The target was a flavodoxin-like domain-containing protein, with the sequence: MAYSKILIAYFSRRGNNYVGGRIMNLPIGNTEVIAKKIQELTGGDMFEIKTVKAYPEDYTETTEVAKEEKRQNARPELANKLDDINSYDVIFLGYPNWWGTMPMAVFTFLESYDFAGKTIVPFCTHEGSGMGSSERDIKKLCPNAKVLPGLAIRGSNVSKADKDIADWLKRLGFTS

The starting design was a minibinder of 63 residues: DIADEILSEFEQAPTVEEALEVAEKYGFEPDEDDENGYIVKTSDGVYIRLRIEGDRFVIDVFQ

In silico complex, binder last:
């Protein structure tokens, strides 16, 4: 365990988000909050998946852009790149549930590197739909990776998620 | 119709039949992009999607 090198790769959107029944302006996106908590417990390297083309600031407009991306099976271009995925044994992969799966930008990320022989550990923020089809989609995109059981956390509960995250990491063998 | 009100009614609907009644009440329409889905855009700009999966259902809200 101490010799596994961990990457925490995540997509997150701050600002105008639906949180617990209303649209709120978040200074830090919900998925990023969870990613930081995982980093605190594992010491993993952080990598934010960023798109070249920004999503709209407006919540409703963003939801419509995301729906079109999914309908088109789009691969939004990423603004940043990992230098060397090969040095990591374990990839925590974090994303919000957008229209039943990962944002299409996360599909771009998974297609940009070779995950053969690596372990992928999904975590998802949502407001009721859990992981959706995201774990299945990861397995399809990365058939030679080991995909561990993911964690789904409501965005409205991310500030209270410490115990759930710690218990999950312990069950998977990443902490004592 | 605001999203919070609609979502609370789905929380009280244990069956697909009851979920479909809530969807009808709030004017959900078939989702063009999902043949098993029904969707509404609330007055506060939130899309709520009901997906039927056999004898179960899922409520999907964009975060």
């Amino acid at each position: 365990m101490a010799y596994s090198k961990i990457l925490i790769a995540y997509f997150s959107r701050r600002g105008n988000n639906y949180v617990g029944g209303r649209i709120m302006n978040l200074p830090i996106g919900n998925t990023e909050v969870i990613a930081k908590k995982i980093q605190e417990l594992t010491g993993g390297d952080m990598f934010e998946i960023k798109t070249v083309k920004a999503y709209p600031e407006d919540y409703t407009e963003t939801t419509e852009v995301a729906k079109e991306e999914k309908r088109q099976n789009a691969r939004p271009e990423l603004a940043n790149k990992l230098d060397d995925i090969n040095s990591y044994d374990v990839i925590f992969l974090g994303y919000p549930n957008w229209w039943g799966t990962m944002p299409m930008a996360v599909f771009t990320f998974l297609e940009s590197y070779d995950f053969a022989g690596k372990t992928i550990v999904p975590f998802c923020t949502h407001e009721g739909s859990g992981m959706g089809s995201s774990e299945r989609d990861i397995k399809k995109l990365c058939p030679n990776a080991k995909v561990l059981p993911g964690l789904a956390i409501r965005g409205s509960n991310v500030s209270k998620a410490d115990k759930d995250i710690a218990d999950w990491l312990k069950r998977l063998g990443f902490t004592s | 119709d605001i999203a919070d009100e609609i979502l609370s009614e789905f929380e009280q609907a244990p069956t697909v039949e009851e979920a479909l009644e809530v969807a009808e009440k709030y004017g959900f329409e078939p989702d063009e992009d999902d043949e098993n889905g029904y969707i509404v855009k609330t007055s506060d700009g939130v899309y709520i999607r009901l997906r039927i999966e056999g004898d179960r259902f899922v409520i999907d809200v964009f975060q």

The site combined a target helix bearing E64, K67, K70 and R71, loops bearing W98, W99 and S129, and a nonpolar patch formed by the strand residues Y18 and I23. The binder met it mainly with three strands, an acidic loop and its C-terminal tail. Each candidate was made by mutating the parent, the best design up to that point. All structures and changes in binding described here were computational predictions, not experimental observations.

## Candidate 1: V46Y

V46Y, in the binder's second strand, was computed to be strongly unfavorable. The parent's valine rested against target Y18 and I23, whereas the tyrosine variant could not be placed reliably on the target. A patch that accommodated a short, branched side chain may have lacked room for an aromatic ring.

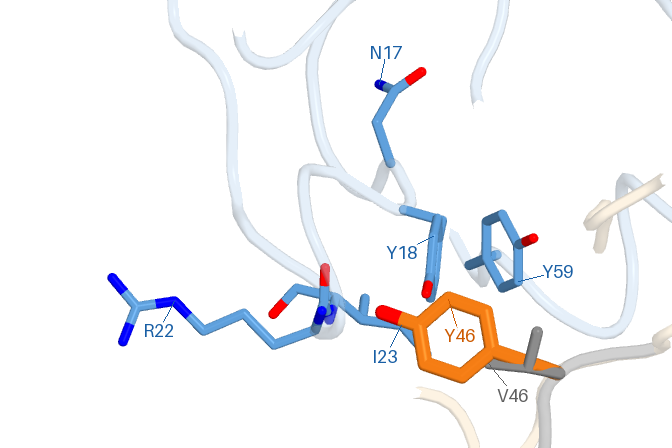
V46Y laid onto the parent's pose, with the old side chain in gray, the new one in orange, and target residues including Y18, I23 and Y59 in blue. Dashes in these pictures mark polar contacts in a single prediction; some don't hold up in repeat predictions, and the text doesn't count them.

## Candidate 2: F62Y

The tail mutation F62Y underperformed badly in silico. Binder F62 lay among target Y59, T62, T63, A66, W98 and W99, and its backbone hydrogen-bonded to Y59. Adding a hydroxyl left the binding mode uncertain, perhaps because this pocket could not accept a longer ring system with a polar tip.

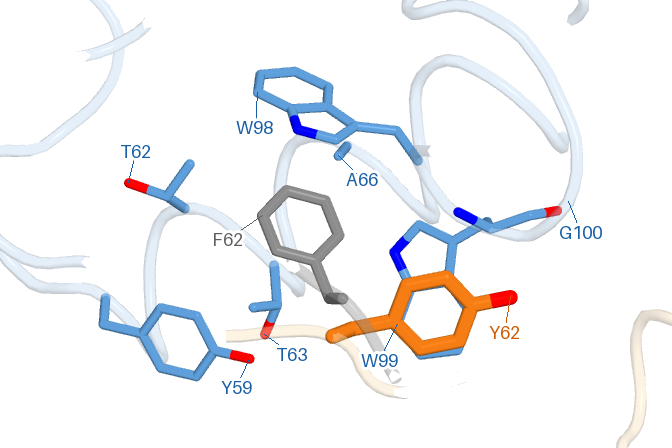
F62Y laid onto the parent's pose, among target Y59, T62, T63, A66, W98 and W99.

## Candidate 3: D31P

With D31P in its acidic loop, the binder fell far below the parent in silico. The aspartate had formed a salt bridge with target K67, and no dependable complex was predicted for the variant. Proline both removed the charge and restricted the backbone, and either could have been responsible.

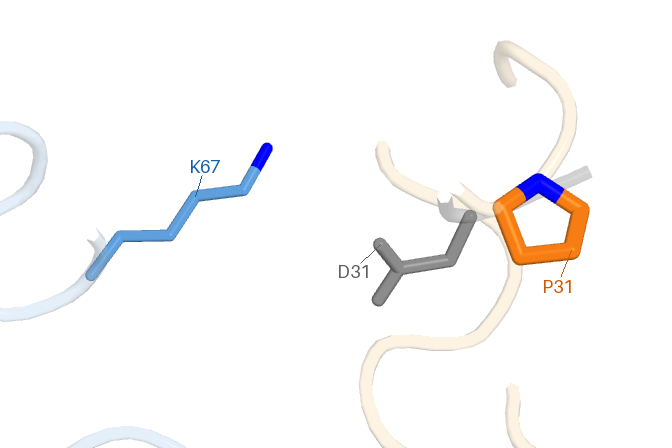
D31P beside target K67.

## Candidate 4: I59S and V61F

Together, I59S and V61F were computed to be unfavorable. Binder I59, in the third strand, had only grazed target G128 and S129, and serine made no lasting contact. In the tail, F61 kept the valine's contact with target Y18, reached E127 and formed a backbone hydrogen bond with W99.

Other contacts shifted too, with losses that included the salt bridge from binder K41 to target E64 and the packing of binder V46 against target I23. These may have outweighed the gains, but neither mutation could be blamed individually.

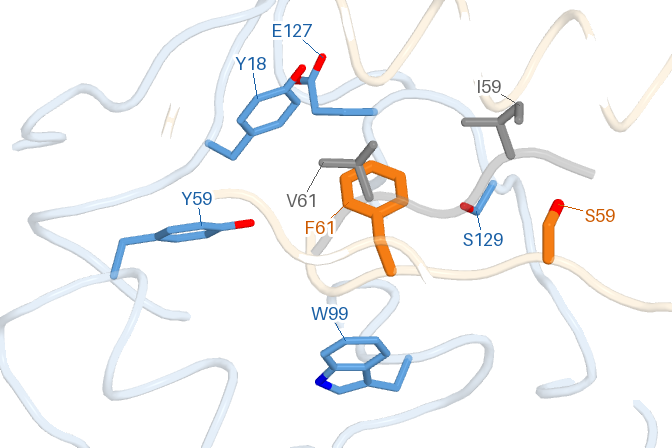
V61F and I59S with target Y18, Y59, W99, E127 and S129.

## Candidate 5: R49Q

R49Q, in the second strand, outperformed the parent in silico and was carried forward. The arginine had lain against target W99 and hydrogen-bonded to its backbone, but also held a positive charge near target K70. Glutamine kept the packing without the charge or that bond, so relief of repulsion was a plausible explanation. Elsewhere, binder R51 and D60 gained hydrogen bonds to target S129 and G128, respectively.

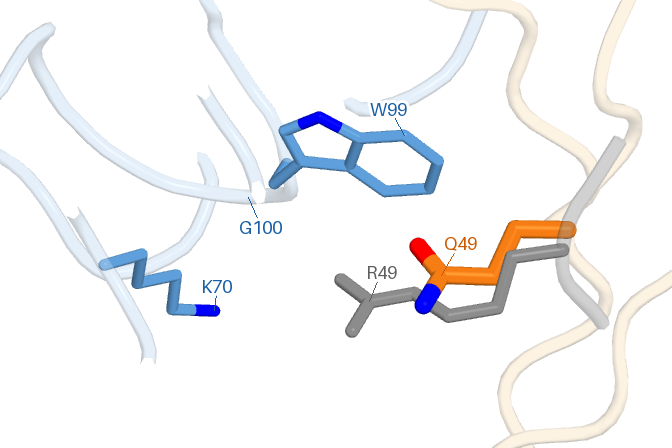
R49Q near target K70, W99 and G100.

## Candidate 6: I59V

I59V was computed to be neutral and was not retained. Isoleucine and valine alike only brushed target E127, G128 and S129, which suggested that the extra carbon contributed little to the interface.

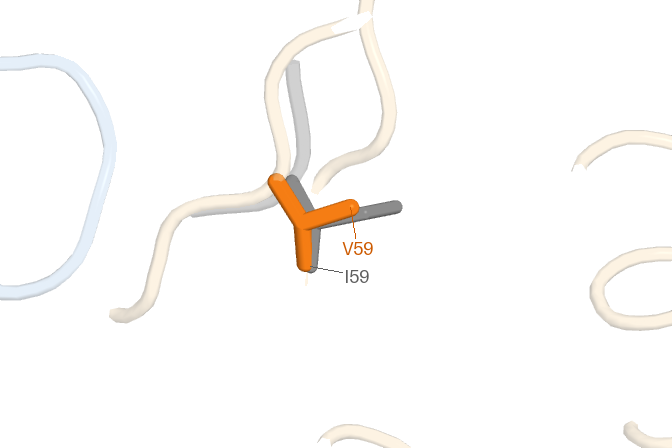
I59V, with no target residue near enough to be drawn.

## Candidate 7: F62S

In silico, F62S performed about as well as the parent, which stayed in place. Serine gave up most of the ring's packing but still touched target W98 and kept the backbone hydrogen bond to Y59. It also bonded to the backbone of target W99, while binder D60 and Q63 found new backbone partners in target G100 and N97. These polar contacts may have offset the losses in the pocket and around target S129.

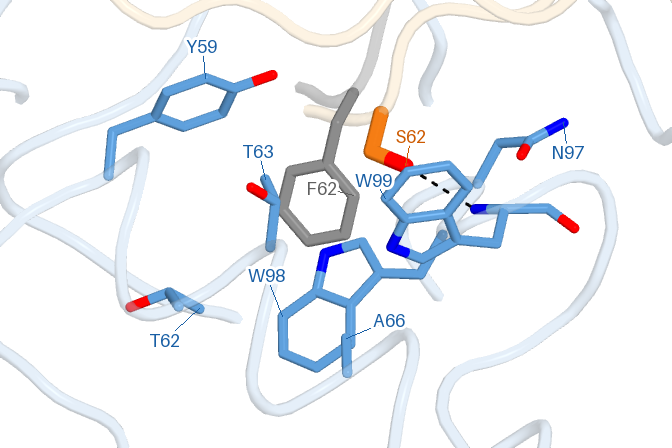
F62S among target Y59, T62, T63, A66, N97, W98 and W99.

## Candidate 8: F62M

F62M was computed to be favorable and joined R49Q in the parent. Methionine contacted target T62, T63, A66, W98 and W99, and preserved the backbone hydrogen bond to Y59 while no longer packing against that residue. Binder A3 reached target Y18, although some hydrogen bonds to target G128 and S129 disappeared. A flexible nonpolar chain probably fitted the pocket more easily than a rigid ring, while filling space that serine left empty.

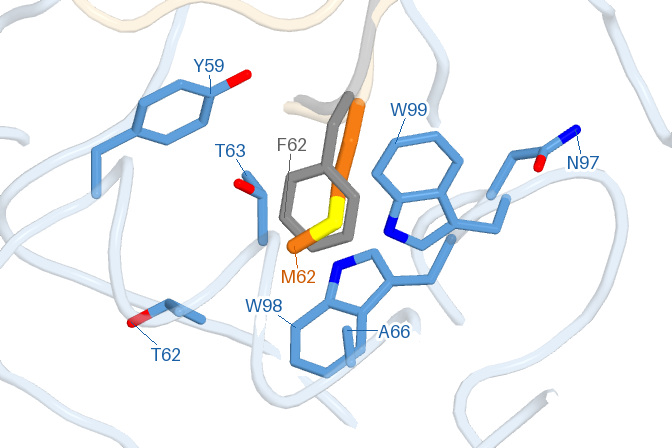
F62M surrounded by target Y59, T62, T63, A66, W98 and W99.

## Candidate 9: D4T

D4T, in the binder's first helix, made no appreciable difference in silico and was set aside. In this parent the aspartate lay against target G21, which threonine scarcely reached. That peripheral contact appeared to be worth little.

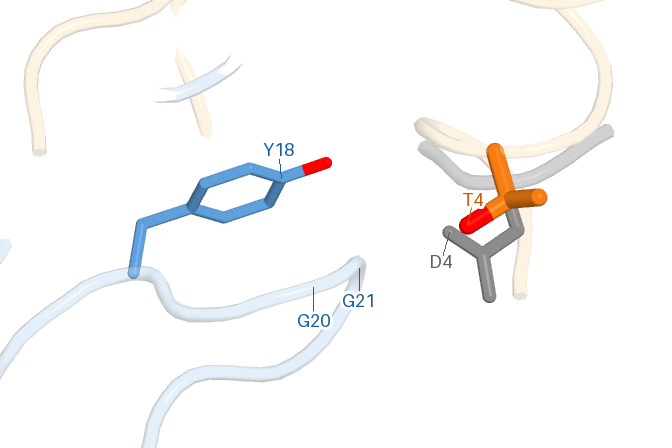
D4T near target Y18, G20 and G21.

## Candidate 10: D4E

The computed effect of D4E was also neutral, leaving the parent unchanged. Glutamate preserved the charge on a longer side chain but only skimmed target G21. Taken with the threonine result, this suggested that neither charge nor exact shape mattered much here.

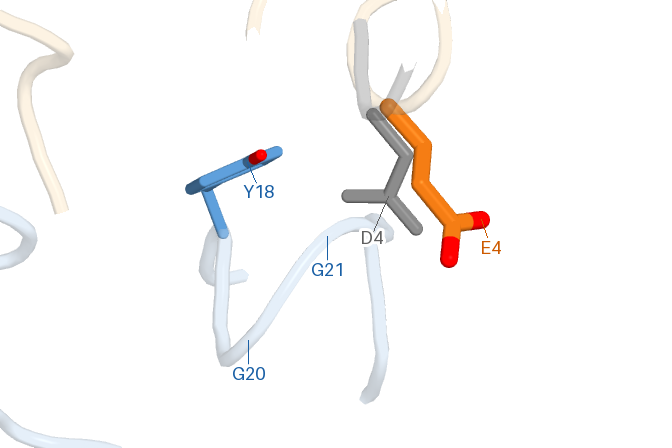
D4E near target Y18, G20 and G21.

## Candidate 11: D34V and D60V

The combination of D34V and D60V outperformed the parent in silico, and both were kept. Binder loop position 34 had no persistent target contact before or after. In the third strand, D60 had hydrogen-bonded to target S129, whereas V60 lay against target W99.

Binder L7 also gained contact with target Y18, and binder R51 bonded to the backbone of target W99, despite approaching the like charge of K70. Added nonpolar packing on the tryptophan could explain the gain, but the two mutations were never tested separately.

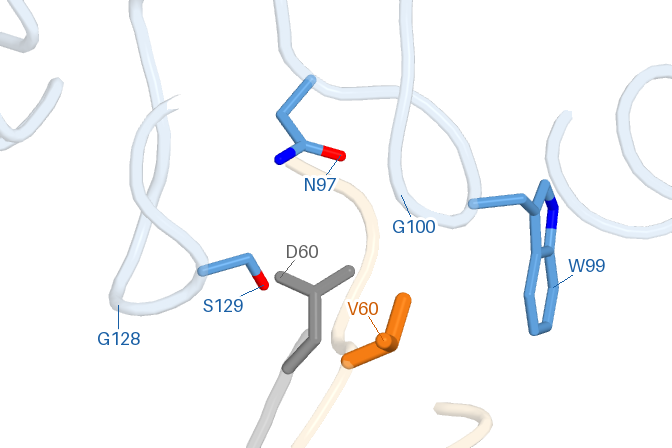
D60V with target N97, W99, G100, G128 and S129.

## Candidate 12: D33Q

D33Q was computed to be highly unfavorable. This aspartate of the acidic loop had paired with target K67 and rested against R71, and the variant had no trustworthy placement. Glutamine remained polar but lacked the negative charge that this basic stretch of helix seemed to require.

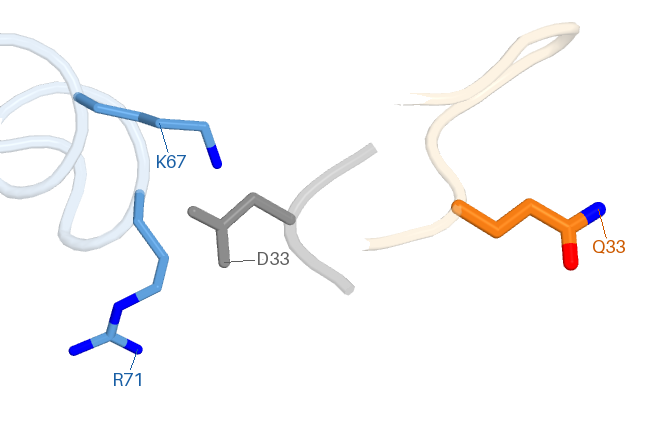
D33Q laid onto the parent's pose, beside target K67 and R71.

## Candidate 13: D31P

Tried again in the current parent, D31P once more underperformed severely in silico. This time the contacts could be examined. Proline lost the salt bridge to target K67, and binder D33 also lost its hold on target K67 and R71. The damage thus appeared to spread along the loop.

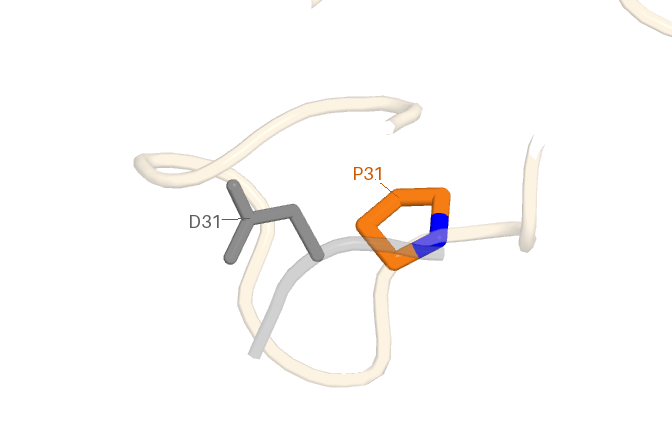
D31P with the parent laid onto the new pose and no target residue near enough to be drawn.

## Candidate 14: V61S

The tail mutation V61S was computed to be very unfavorable. Valine had contacted target Y18 and made a backbone hydrogen bond to S129, whereas serine touched W99 instead. The salt bridge between binder K41 and target E64 disappeared, as did the contact of binder M62 with target A66. With phenylalanine also disfavored, albeit in a double mutant, a small nonpolar residue seemed best suited to positioning the tail.

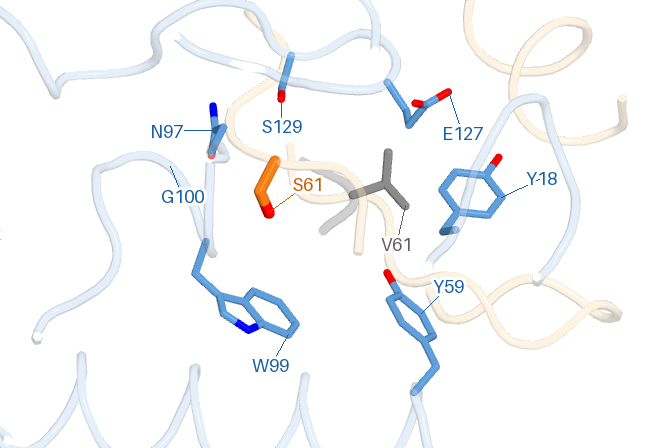
V61S amid target residues including Y18, W99 and S129.

## Candidate 15: D31T

D31T underperformed by a wide margin in silico. Threonine made no stable target contact in place of the salt bridge to K67, and binder D33, I39 and Q49 lost packing against target R71, K67 and W99, respectively. Since threonine lacked proline's backbone constraint, the missing charge was the likeliest common cause at this position.

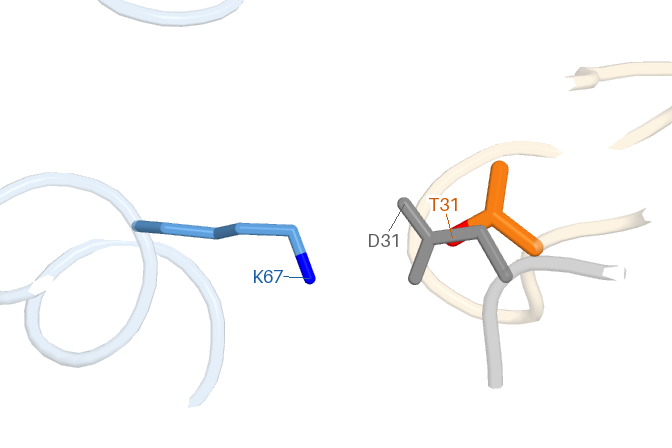
D31T beside target K67.

## Candidate 16: V46M

For V46M, the computed change was strongly unfavorable. Methionine still touched target Y18 but no longer I23, and binder A3 and L7 both lost contact with Y18. As with tyrosine, a longer side chain apparently could not reproduce the compact fit of valine, even when it was nonpolar.

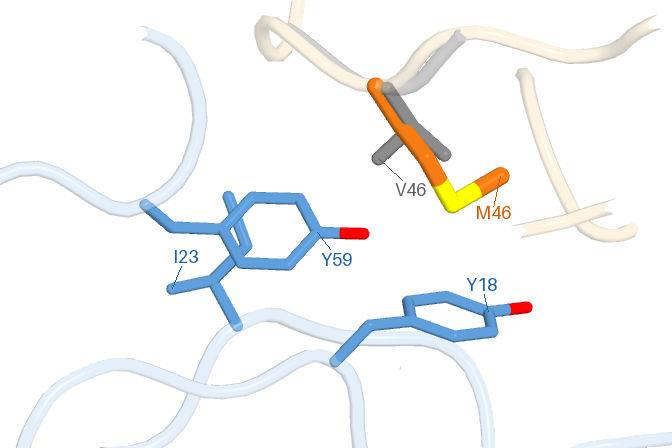
V46M with target Y18, I23 and Y59.

## Candidate 17: I39W and Q49W

The candidate carrying I39W and Q49W greatly underperformed in silico. In the parent, both strand residues lay against target W99, and I39 also contacted target K67. No reliable binding mode emerged for the variant. Two large indole rings may have crowded this area, although their separate effects were unknown.

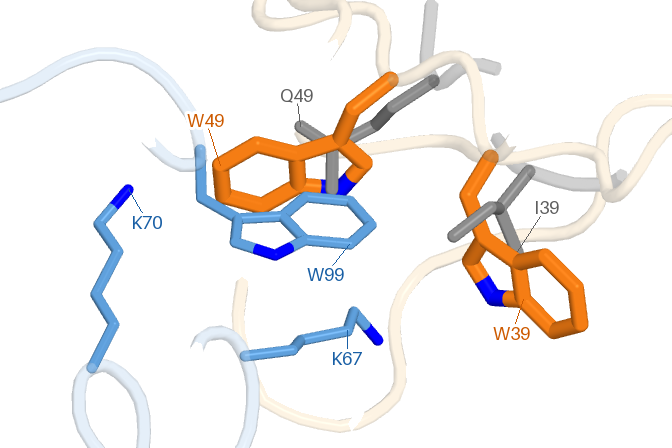
Q49W and I39W near target K67, K70 and W99.

## Candidate 18: K41D and D44P

K41D with D44P was computed to be highly unfavorable. The first-strand lysine had formed a salt bridge with target E64, which aspartate could not replace. The loop proline packed more closely against target I23 than D44 had, but binder A3 and L7 parted from target Y18. Charge reversal was a likely cost, though a change in loop shape could also have contributed.

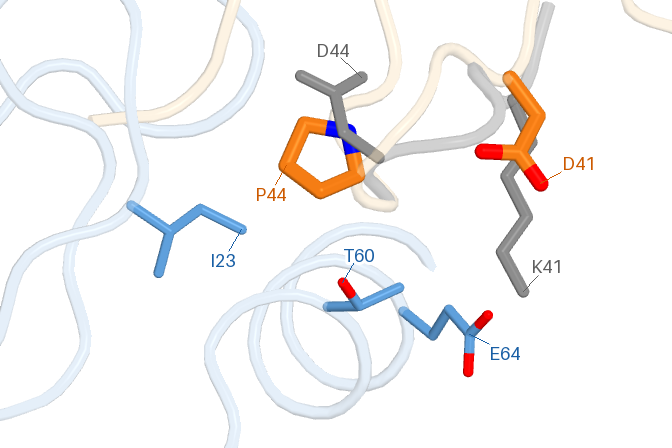
D44P and K41D with target I23, T60 and E64.

## Candidate 19: Q63R

At the binder's C-terminus, Q63R underperformed heavily in silico. Glutamine had contacted target N30 and T125, hydrogen-bonded to T125 and paired its backbone with that of Y18. Arginine lay against target Y18, H126 and E127 but made neither hydrogen bond, which suggested that it was too long for the original arrangement.

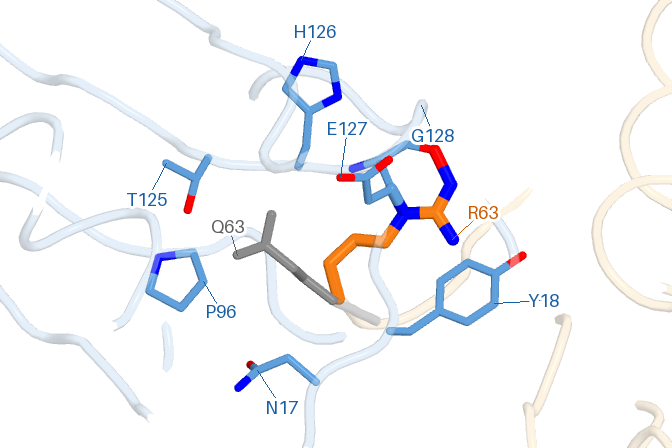
Q63R among target residues including Y18, T125, H126 and E127.

## The resulting design

The best design was candidate 11, which carried D34V, R49Q, D60V and F62M and far outperformed the starting design in silico. Its sequence was: DIADEILSEFEQAPTVEEALEVAEKYGFEPDEDVENGYIVKTSDGVYIQLRIEGDRFVIVVMQ

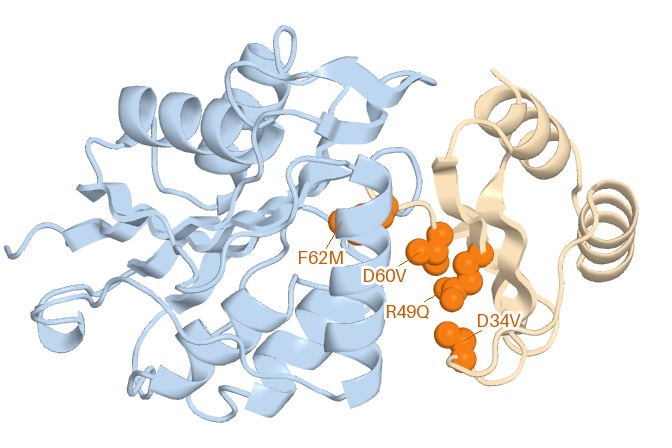
The whole final complex, with the target in pale blue, the binder in pale orange and the side chains that differ from the start as orange spheres.

## What the predictions favored

Along the target helix, the predictions favored complementary charge: binder aspartates at 31 and 33 facing target K67, a neutral glutamine at 49 near target K70, and probably a lysine at 41 facing target E64. Removing either aspartate's charge carried a large predicted penalty.

Around the target's aromatic residues, they favored nonpolar side chains of modest size. Binder V46 and V61 met target Y18, binder I39, V60 and the aromatic Y47 met target W99, and a flexible M62 occupied the pocket beside target W98. The tail was best ended by a glutamine able to hydrogen-bond to target T125.

Binder positions 4 and 59 tolerated modest changes. The choices to avoid, according to the predictions, were longer side chains at 46, serine at 61, tyrosine at 62, arginine at 63, and paired tryptophans at 39 and 49.